User: The target is a DUF4303 domain-containing protein from Actinomycetes, possibly just one domain of it: MRDGTDLERLRGAFAELNERGFGADFDLAWRAFTKQDAAAETPRGPKGFLYSYAQAYADAFYAEEGWGVAEQPMPDWVKNEIEAMKPELLAAAGIDPDEHAETVEGVERGDYDADELHDDYVALVEEWEKIDDNHARVREALRHERIHRWHTLLRPLVIGWYSPDHLGEIVEVLTSYGLDVTPPPNEKTVIFVNPSPPQPASG

The starting design is an 83-residue minibinder: SEYDDGELILMKLSLQQTARYIRYLVRKIVREKPGYRKEARKLLKKARKVKRIVKRTKNAEVYLKANKQLDEIEDKLEEILAQ

The predicted pose of the binder on its target:
Amino acid sequence: MRDGTDLERLRGAFAELNERGFGADFDLAWRAFTKQDAAAETPRGPKGFLYSYAQAYADAFYAEEGWGVAEQPMPDWVKNEIEAMKPELLAAAGIDPDEHAETVEGVERGDYDADELHDDYVALVEEWEKIDDNHARVREALRHERIHRWHTLLRPLVIGWYSPDHLGEIVEVLTSYGLDVTPPPNEKTVIFVNPSPPQPASG
Amino acid sequence: SEYDDGELILMKLSLQQTARYIRYLVRKIVREKPGYRKEARKLLKKARKVKRIVKRTKNAEVYLKANKQLDEIEDKLEEILAQ
Repeated sequence: MRDGTDLERLRGAFAELNERGFGADFDLAWRAFTKQDAAAETPRGPKGFLYSYAQAYADAFYAEEGWGVAEQPMPDWVKNEIEAMKPELLAAAGIDPDEHAETVEGVERGDYDADELHDDYVALVEEWEKIDDNHARVREALRHERIHRWHTLLRPLVIGWYSPDHLGEIVEVLTSYGLDVTPPPNEKTVIFVNPSPPQPASG
Repeated sequence: SEYDDGELILMKLSLQQTARYIRYLVRKIVREKPGYRKEARKLLKKARKVKRIVKRTKNAEVYLKANKQLDEIEDKLEEILAQ
């Protein structure tokens, strides 16, 4: 299974769950606020349903891309290039320079969450990558660490579910595809899919 | 309570995604409709306050109120973009 990604495993498992009589959709619209809302938008099956939000899925993988992610260090050369072009990148990203400066200062003071600064830098990196071959430069710099990271979970994926009699089957199918599942102890919590185990370092 | 822990986790995620979408809409307005820039910035500041409260709280009543607030902000931003 070294050639499979977490994304490929999730797609396979959800497809099988649909075939088994679940309404399984890991790309649900994030506006489905309550379980009742999600039930109205998720395909129904006689065994129940399960879902994950598209953006929650993207957040689970952004750590692989995220040199603007507060939890992963941005290499100095990338940061320096972004800072040198910051006014242009902010404009291209649609970020007000005064609001960005407030975000920086607020995070430094501890008034704002670091994820707000992270969100700004993700947008700045995305715009910076569009310039010339900067996308290729980033990919080259990360190449040896990125073989499967783009499609491998870096954080637990949260799966909402309702299946009073069939939770065991959901967990079994997810696990049979090689996913690392934390089953809920009861119907009042979520299912977590944990990142694949890290590969051992080679000598 | 009528909202279990799993539902609170998912509601919090939904709210965080709505707040991110609001930032996306504001960026789009700044780029495409600069005459509305100040209004969009005011709405973003309101959404950021709501996001901070949601992030630090595990409470259904707070989440329900935040949902109404973010929906209203999103609707105003969508109206601006439809101009």

Where does it sit?

Model: The binder's first helix lies across a hydrophobic patch formed by target Trp30, Phe33, Tyr51, Tyr53, Val158 and Val190. Its second helix presents basic side chains to an acidic stretch that includes target Asp113, Asp115 and Glu116, and its third reaches target Arg31 and Phe33. All structures here are computed, and every verdict on binding is a prediction drawn from the modelled interface, not a measurement.

User: Round one makes two substitutions, I9F+Q17Y. What happens?

Model: The pair is predicted to be damaging, so the start remains the running best. On the first helix, Ile9 grazes target Val158 and Val190, while Gln17 rests against target Trp30 and Gln55. The variant cannot be placed reliably. Two aromatic rings may crowd this face, but neither can be singled out.

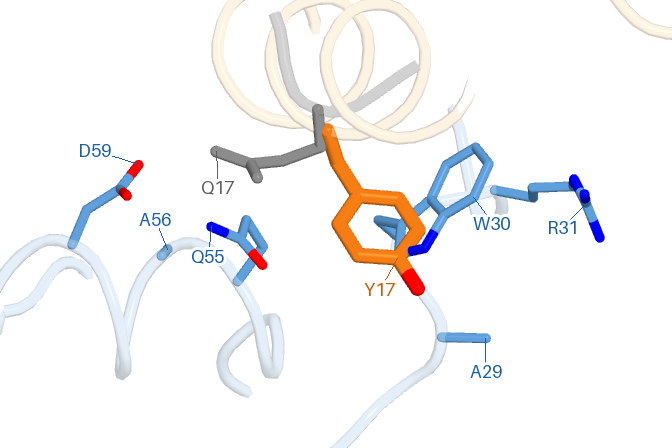
Q17Y overlaid on the earlier pose, with the old side chain gray, the new one orange, and target residues including Trp30 and Gln55 blue. In every panel, a dashed line is a polar contact in that particular model; the text follows the consensus of the predictions, so the two can differ.

User: What about R52Y+N67D?

Model: This is also predicted to be damaging. Arg52 on the second helix lies against target Tyr112, and Asn67 on the third meets target Phe33. With no trustworthy pose afterward, the cause is uncertain, though both substitutions make the binder less positive against a largely acidic target.

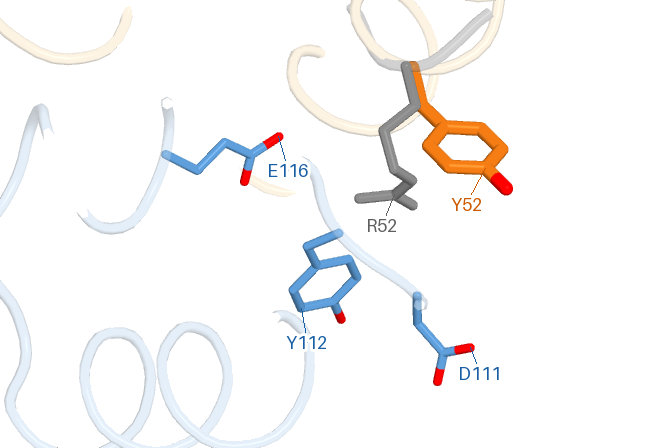
R52Y overlaid on the earlier pose, beside target Asp111, Tyr112 and Glu116.

User: How does L15V fare?

Model: It is predicted to be tolerated, and is not kept. Leu15 on the first helix touches target Phe33, which the shorter valine no longer reaches steadily. The binder shifts, losing salt bridges to target Asp119 and Asp120 while picking up contacts with target Thr34 and Arg155. Those changes may roughly cancel.

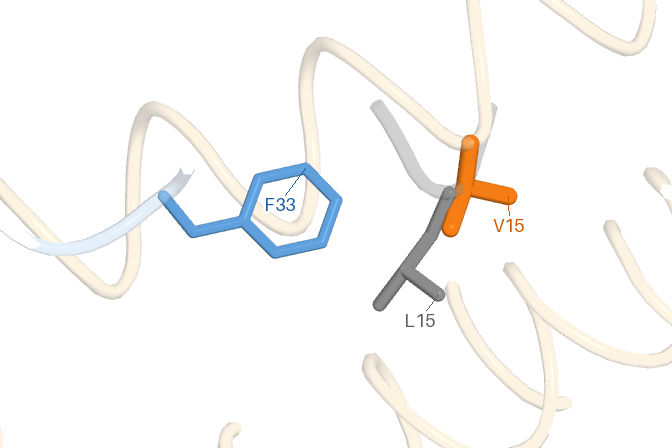
L15V beside target Phe33.

User: And N67D+E74W?

Model: Together they are predicted to be damaging. These third-helix substitutions put a charge where Asn67 meets target Phe33 and remove the acid that pairs with target Arg31. No dependable pose emerges. N67D has now appeared in two damaging pairs, which is suggestive but does not isolate it.

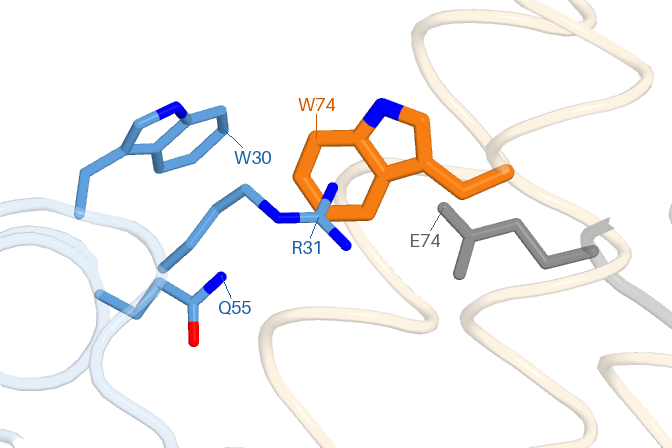
E74W with target Trp30, Arg31 and Gln55.

User: What does S14I do?

Model: It is predicted to be damaging. Ser14 on the first helix hydrogen-bonds to the backbone of target Trp30 and nestles against target Phe33 and Tyr53. Isoleucine's side chain cannot make that bond, and its branched bulk may not fit, although the variant's placement is too uncertain to show this.

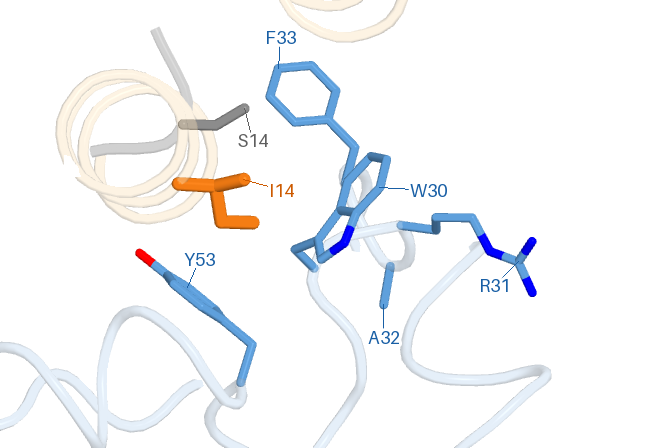
S14I among target Trp30, Phe33 and Tyr53.

User: What comes of L13T+K51E?

Model: That combination is predicted to be damaging, and it leaves no convincing pose. Binder Leu13 covers target Tyr53 and Val158, and binder Lys51 forms a salt bridge with target Asp115. Threonine offers less hydrophobic surface, and glutamate would set acid against acid. Either could be responsible.

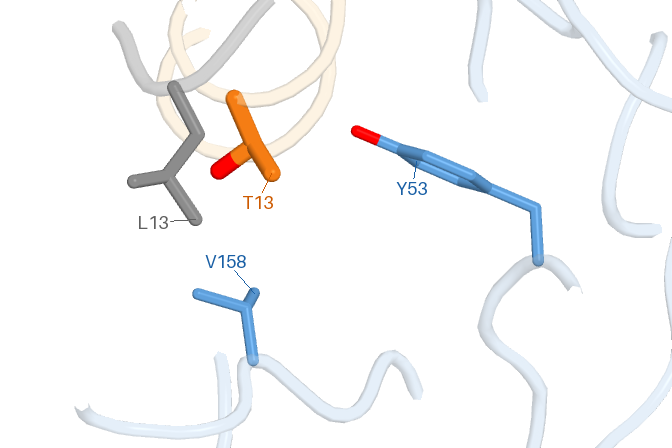
L13T with target Tyr53 and Val158.

User: How about D71R?

Model: D71R is predicted to be advantageous and joins the running best. Asp71 on the third helix has no lasting target contact, whereas arginine lies against target Arg31. Both are positive, but arginines can stack their flat guanidinium groups, and the added packing plausibly outweighs the repulsion.

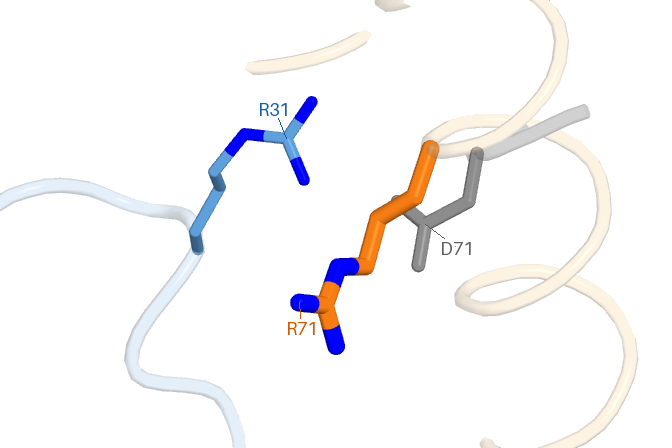
D71R beside target Arg31.

User: And R71E at that same position?

Model: Glutamate is predicted to be damaging, so Arg71 stays. Although its charge complements target Arg31, it makes no steady contact with the target. Elsewhere, binder Leu10 loses target Val158 while binder Gln17 gains target Gln55. Since neither acid engages from position 71, reach and packing seem to matter more here than opposite charge.

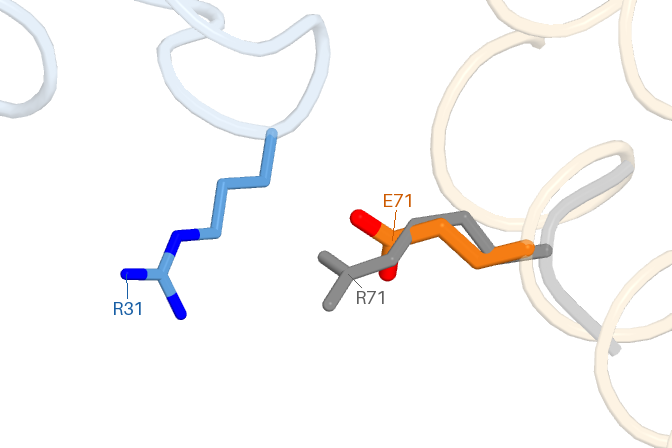
R71E beside target Arg31.

User: What is the effect of R20Q?

Model: It is predicted to be damaging. Arg20 on the first helix forms salt bridges with target Asp59 and Asp119, while glutamine only brushes target Gln55 and Asp59. Binder Arg23 gains a bridge to target Asp115, but that apparently does not make up for losing a long, positive side chain between two acids.

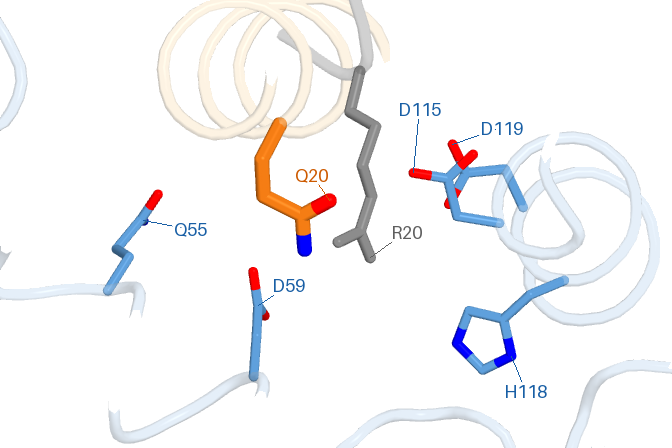
R20Q with target Gln55, Asp59, Asp115 and Asp119.

User: How does I9V+L10M turn out?

Model: The pair is predicted to be advantageous, and both are carried forward. On the first helix, position 9 trades target Val158 for Val190. Met10 keeps leucine's contacts with target Tyr51, Tyr53, Val158, Gly160 and Val190, and adds Ile159. Flexible methionine may follow this hydrophobic surface more closely, but the credit belongs to the pair.

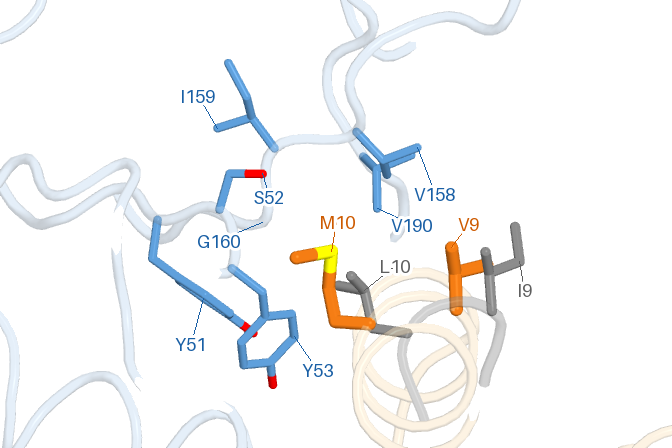
I9V+L10M against target Tyr51, Tyr53, Val158, Ile159, Gly160 and Val190.

User: What about S14T?

Model: This is predicted to be severely damaging. Threonine still touches target Phe33 but loses the bond to Trp30's backbone and the contact with Tyr53. Binder Val9 also loses target Val190, and binder Met10 loses target Ile159 and Gly160. Like isoleucine, threonine branches next to the backbone, which may prevent the helix from seating closely.

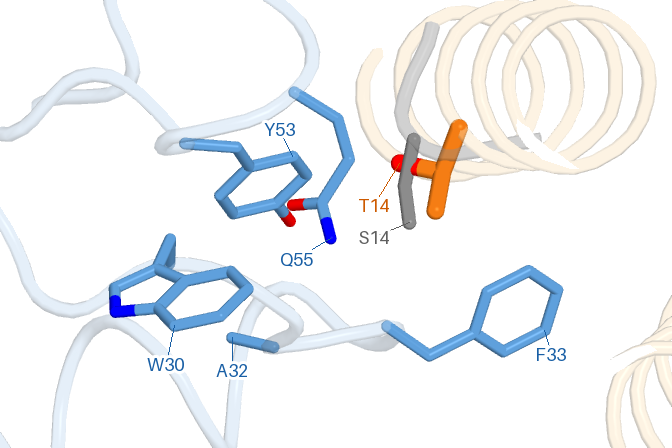
S14T among target Trp30, Phe33 and Tyr53.

User: And E74V?

Model: Valine there is predicted to be damaging. In the running best, Glu74 only skims target Arg31. Binder Val74 and Thr18 both gain packing against target Trp30, but binder Asp75 loses its salt bridge to Arg31. The extra hydrophobic contact may be worth less than the lost charge pairing.

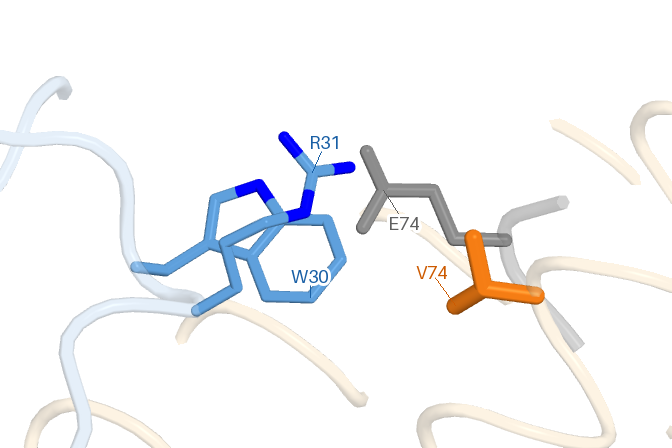
E74V with target Trp30 and Arg31.

User: What happens with S14N?

Model: Asparagine is predicted to be tolerated, and the running best keeps serine. Asn14 preserves the bond to target Trp30's backbone and the contacts with Phe33 and Tyr53, adding packing against Trp30 and a hydrogen bond to Tyr53 without clear benefit. The position seems to suit a hydrogen-bond donor that is unbranched at its beta carbon.

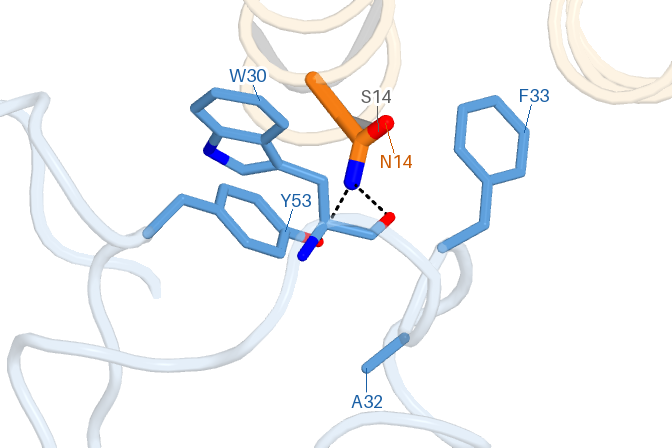
S14N among target Trp30, Phe33 and Tyr53.

User: How does V9Q+K51L do?

Model: This round is predicted to be strongly damaging. Binder Gln9 still meets target Val190, as valine does. Leu51, however, gives up lysine's salt bridges to target Asp113 and Asp115, and binder Lys55 loses its own bridge to Asp113. That lost network is a likely cause, though a polar residue at position 9 may contribute.

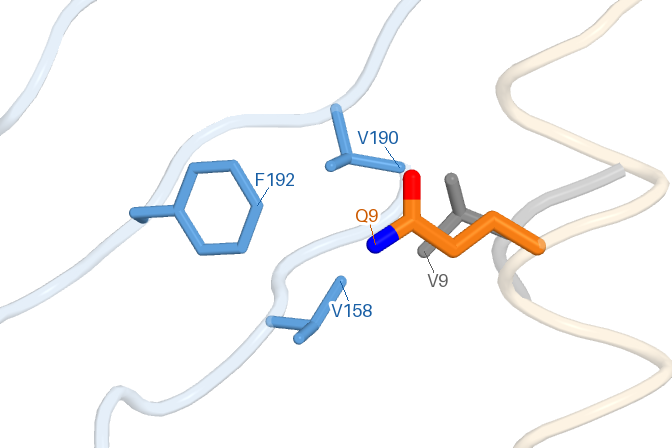
V9Q with target Val158, Val190 and Phe192.

User: What does L64Y bring?

Model: It is predicted to be damaging. Leu64 on the third helix rests on target Phe33, and tyrosine extends that contact to Thr34. Binder Arg71 gains a bond to target Trp30's backbone, but binder Tyr63 loses target Phe33 and binder Leu13 loses target Val158. The larger ring may disturb packing beyond its own position.

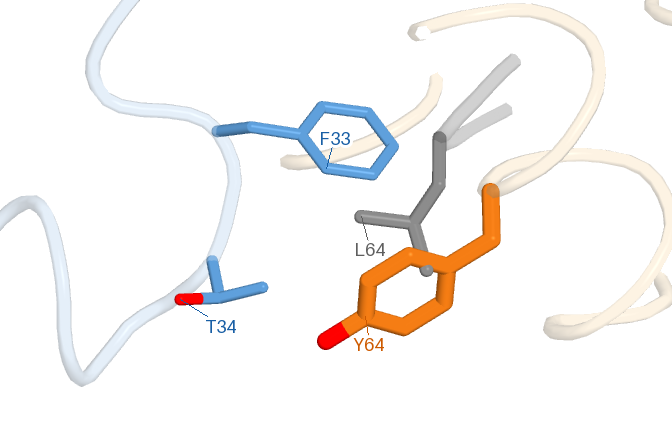
L64Y beside target Phe33 and Thr34.

User: And T18G?

Model: Glycine is predicted to be advantageous and enters the running best. Both residues make only glancing contact with target Trp30 from the first helix. Binder Leu13 moves from target Val158 to Ala56, binder Gln17 moves from target Trp30 to Tyr53 and Ala56, and binder Asp4 loses its bridge to target Lys35. These exchanges do not clearly explain the gain. Glycine usually costs helix stability, but here it may give the helix room to settle.

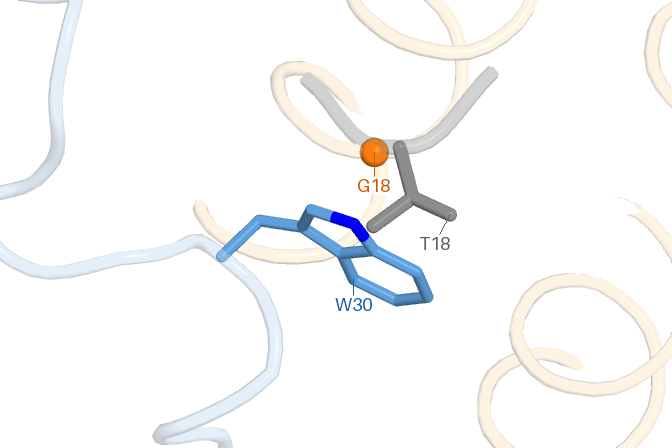
T18G beside target Trp30.

User: What about R31F+K51R?

Model: The two are predicted to be tolerated and are not adopted. Binder position 31 stays peripheral, grazing target Glu126 before and Glu127 and Lys130 afterward. Binder Arg51 keeps the bridge to target Asp115 but not the one to Asp113, suggesting that either basic residue can serve there.

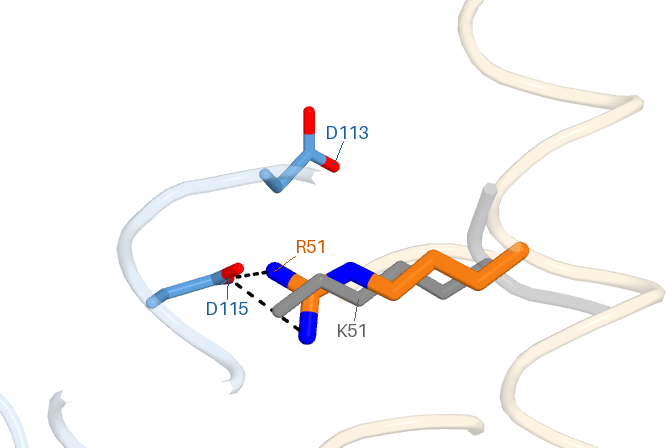
K51R with target Asp113 and Asp115.

User: How does E7R fare?

Model: This charge reversal is predicted to be tolerated, leaving the running best unchanged. Glu7 on the first helix lies against target Lys35 and hydrogen-bonds to its backbone. Arginine keeps the packing, loses the bond and brings like charges together, while binder Arg23 gains packing against target Asp115. Charge at position 7 appears to matter little.

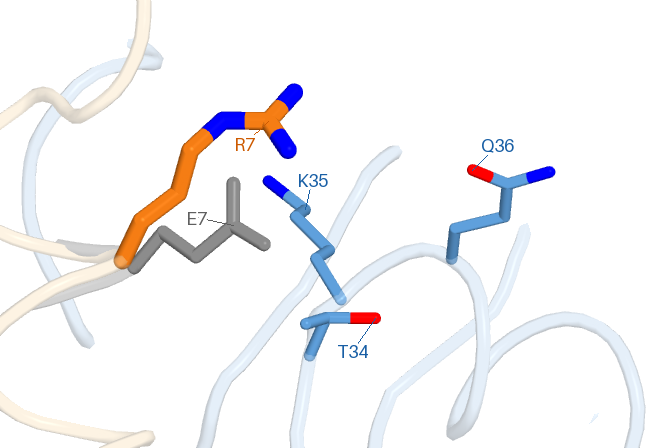
E7R with target Thr34, Lys35 and Gln36.

User: Which design comes out best overall?

Model: The one carrying I9V+L10M+T18G+D71R, which has a confidently modelled interface and is predicted to bind far better than the start: SEYDDGELVMMKLSLQQGARYIRYLVRKIVREKPGYRKEARKLLKKARKVKRIVKRTKNAEVYLKANKQLREIEDKLEEILAQ

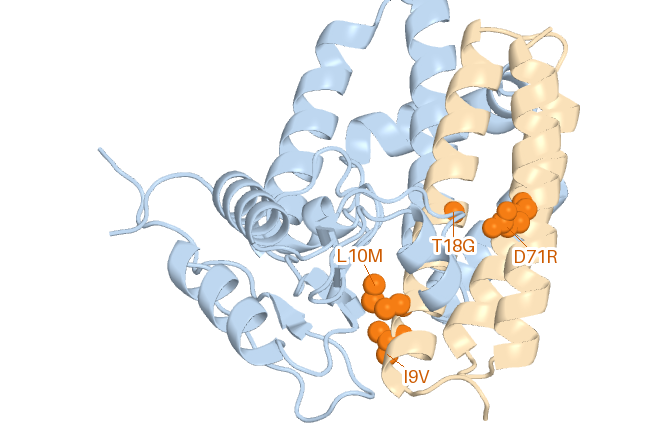
The whole final complex, with the target pale blue, the binder pale orange and the side chains that differ from the start as orange spheres.

User: What does this target want from a binder?

Model: The predictions favor a closely seated first helix. Binder Val9 and Met10, favored as a pair, cover the hydrophobic surface around target Tyr51, Tyr53, Val158 and Val190. Position 14 suits serine or asparagine, which can bond to target Trp30's backbone, and glycine is preferred to threonine at 18.

Facing the target's acids, they favor long, basic side chains. The clearest case is binder Arg20 against target Asp59, while paired substitutions point to lysine or arginine at 51, opposite target Asp115. On the third helix, they favor Arg71 lying against target Trp30 and Arg31, with binder Glu74 and Asp75 supplying salt bridges to that same arginine.

They argue against beta-branched residues at 14, acids at 71, tyrosine at 64, valine at 74, and removing the positive charge at 20 or, less certainly, 51. A new local contact is not expected to help if it unsettles the surrounding packing and salt bridges.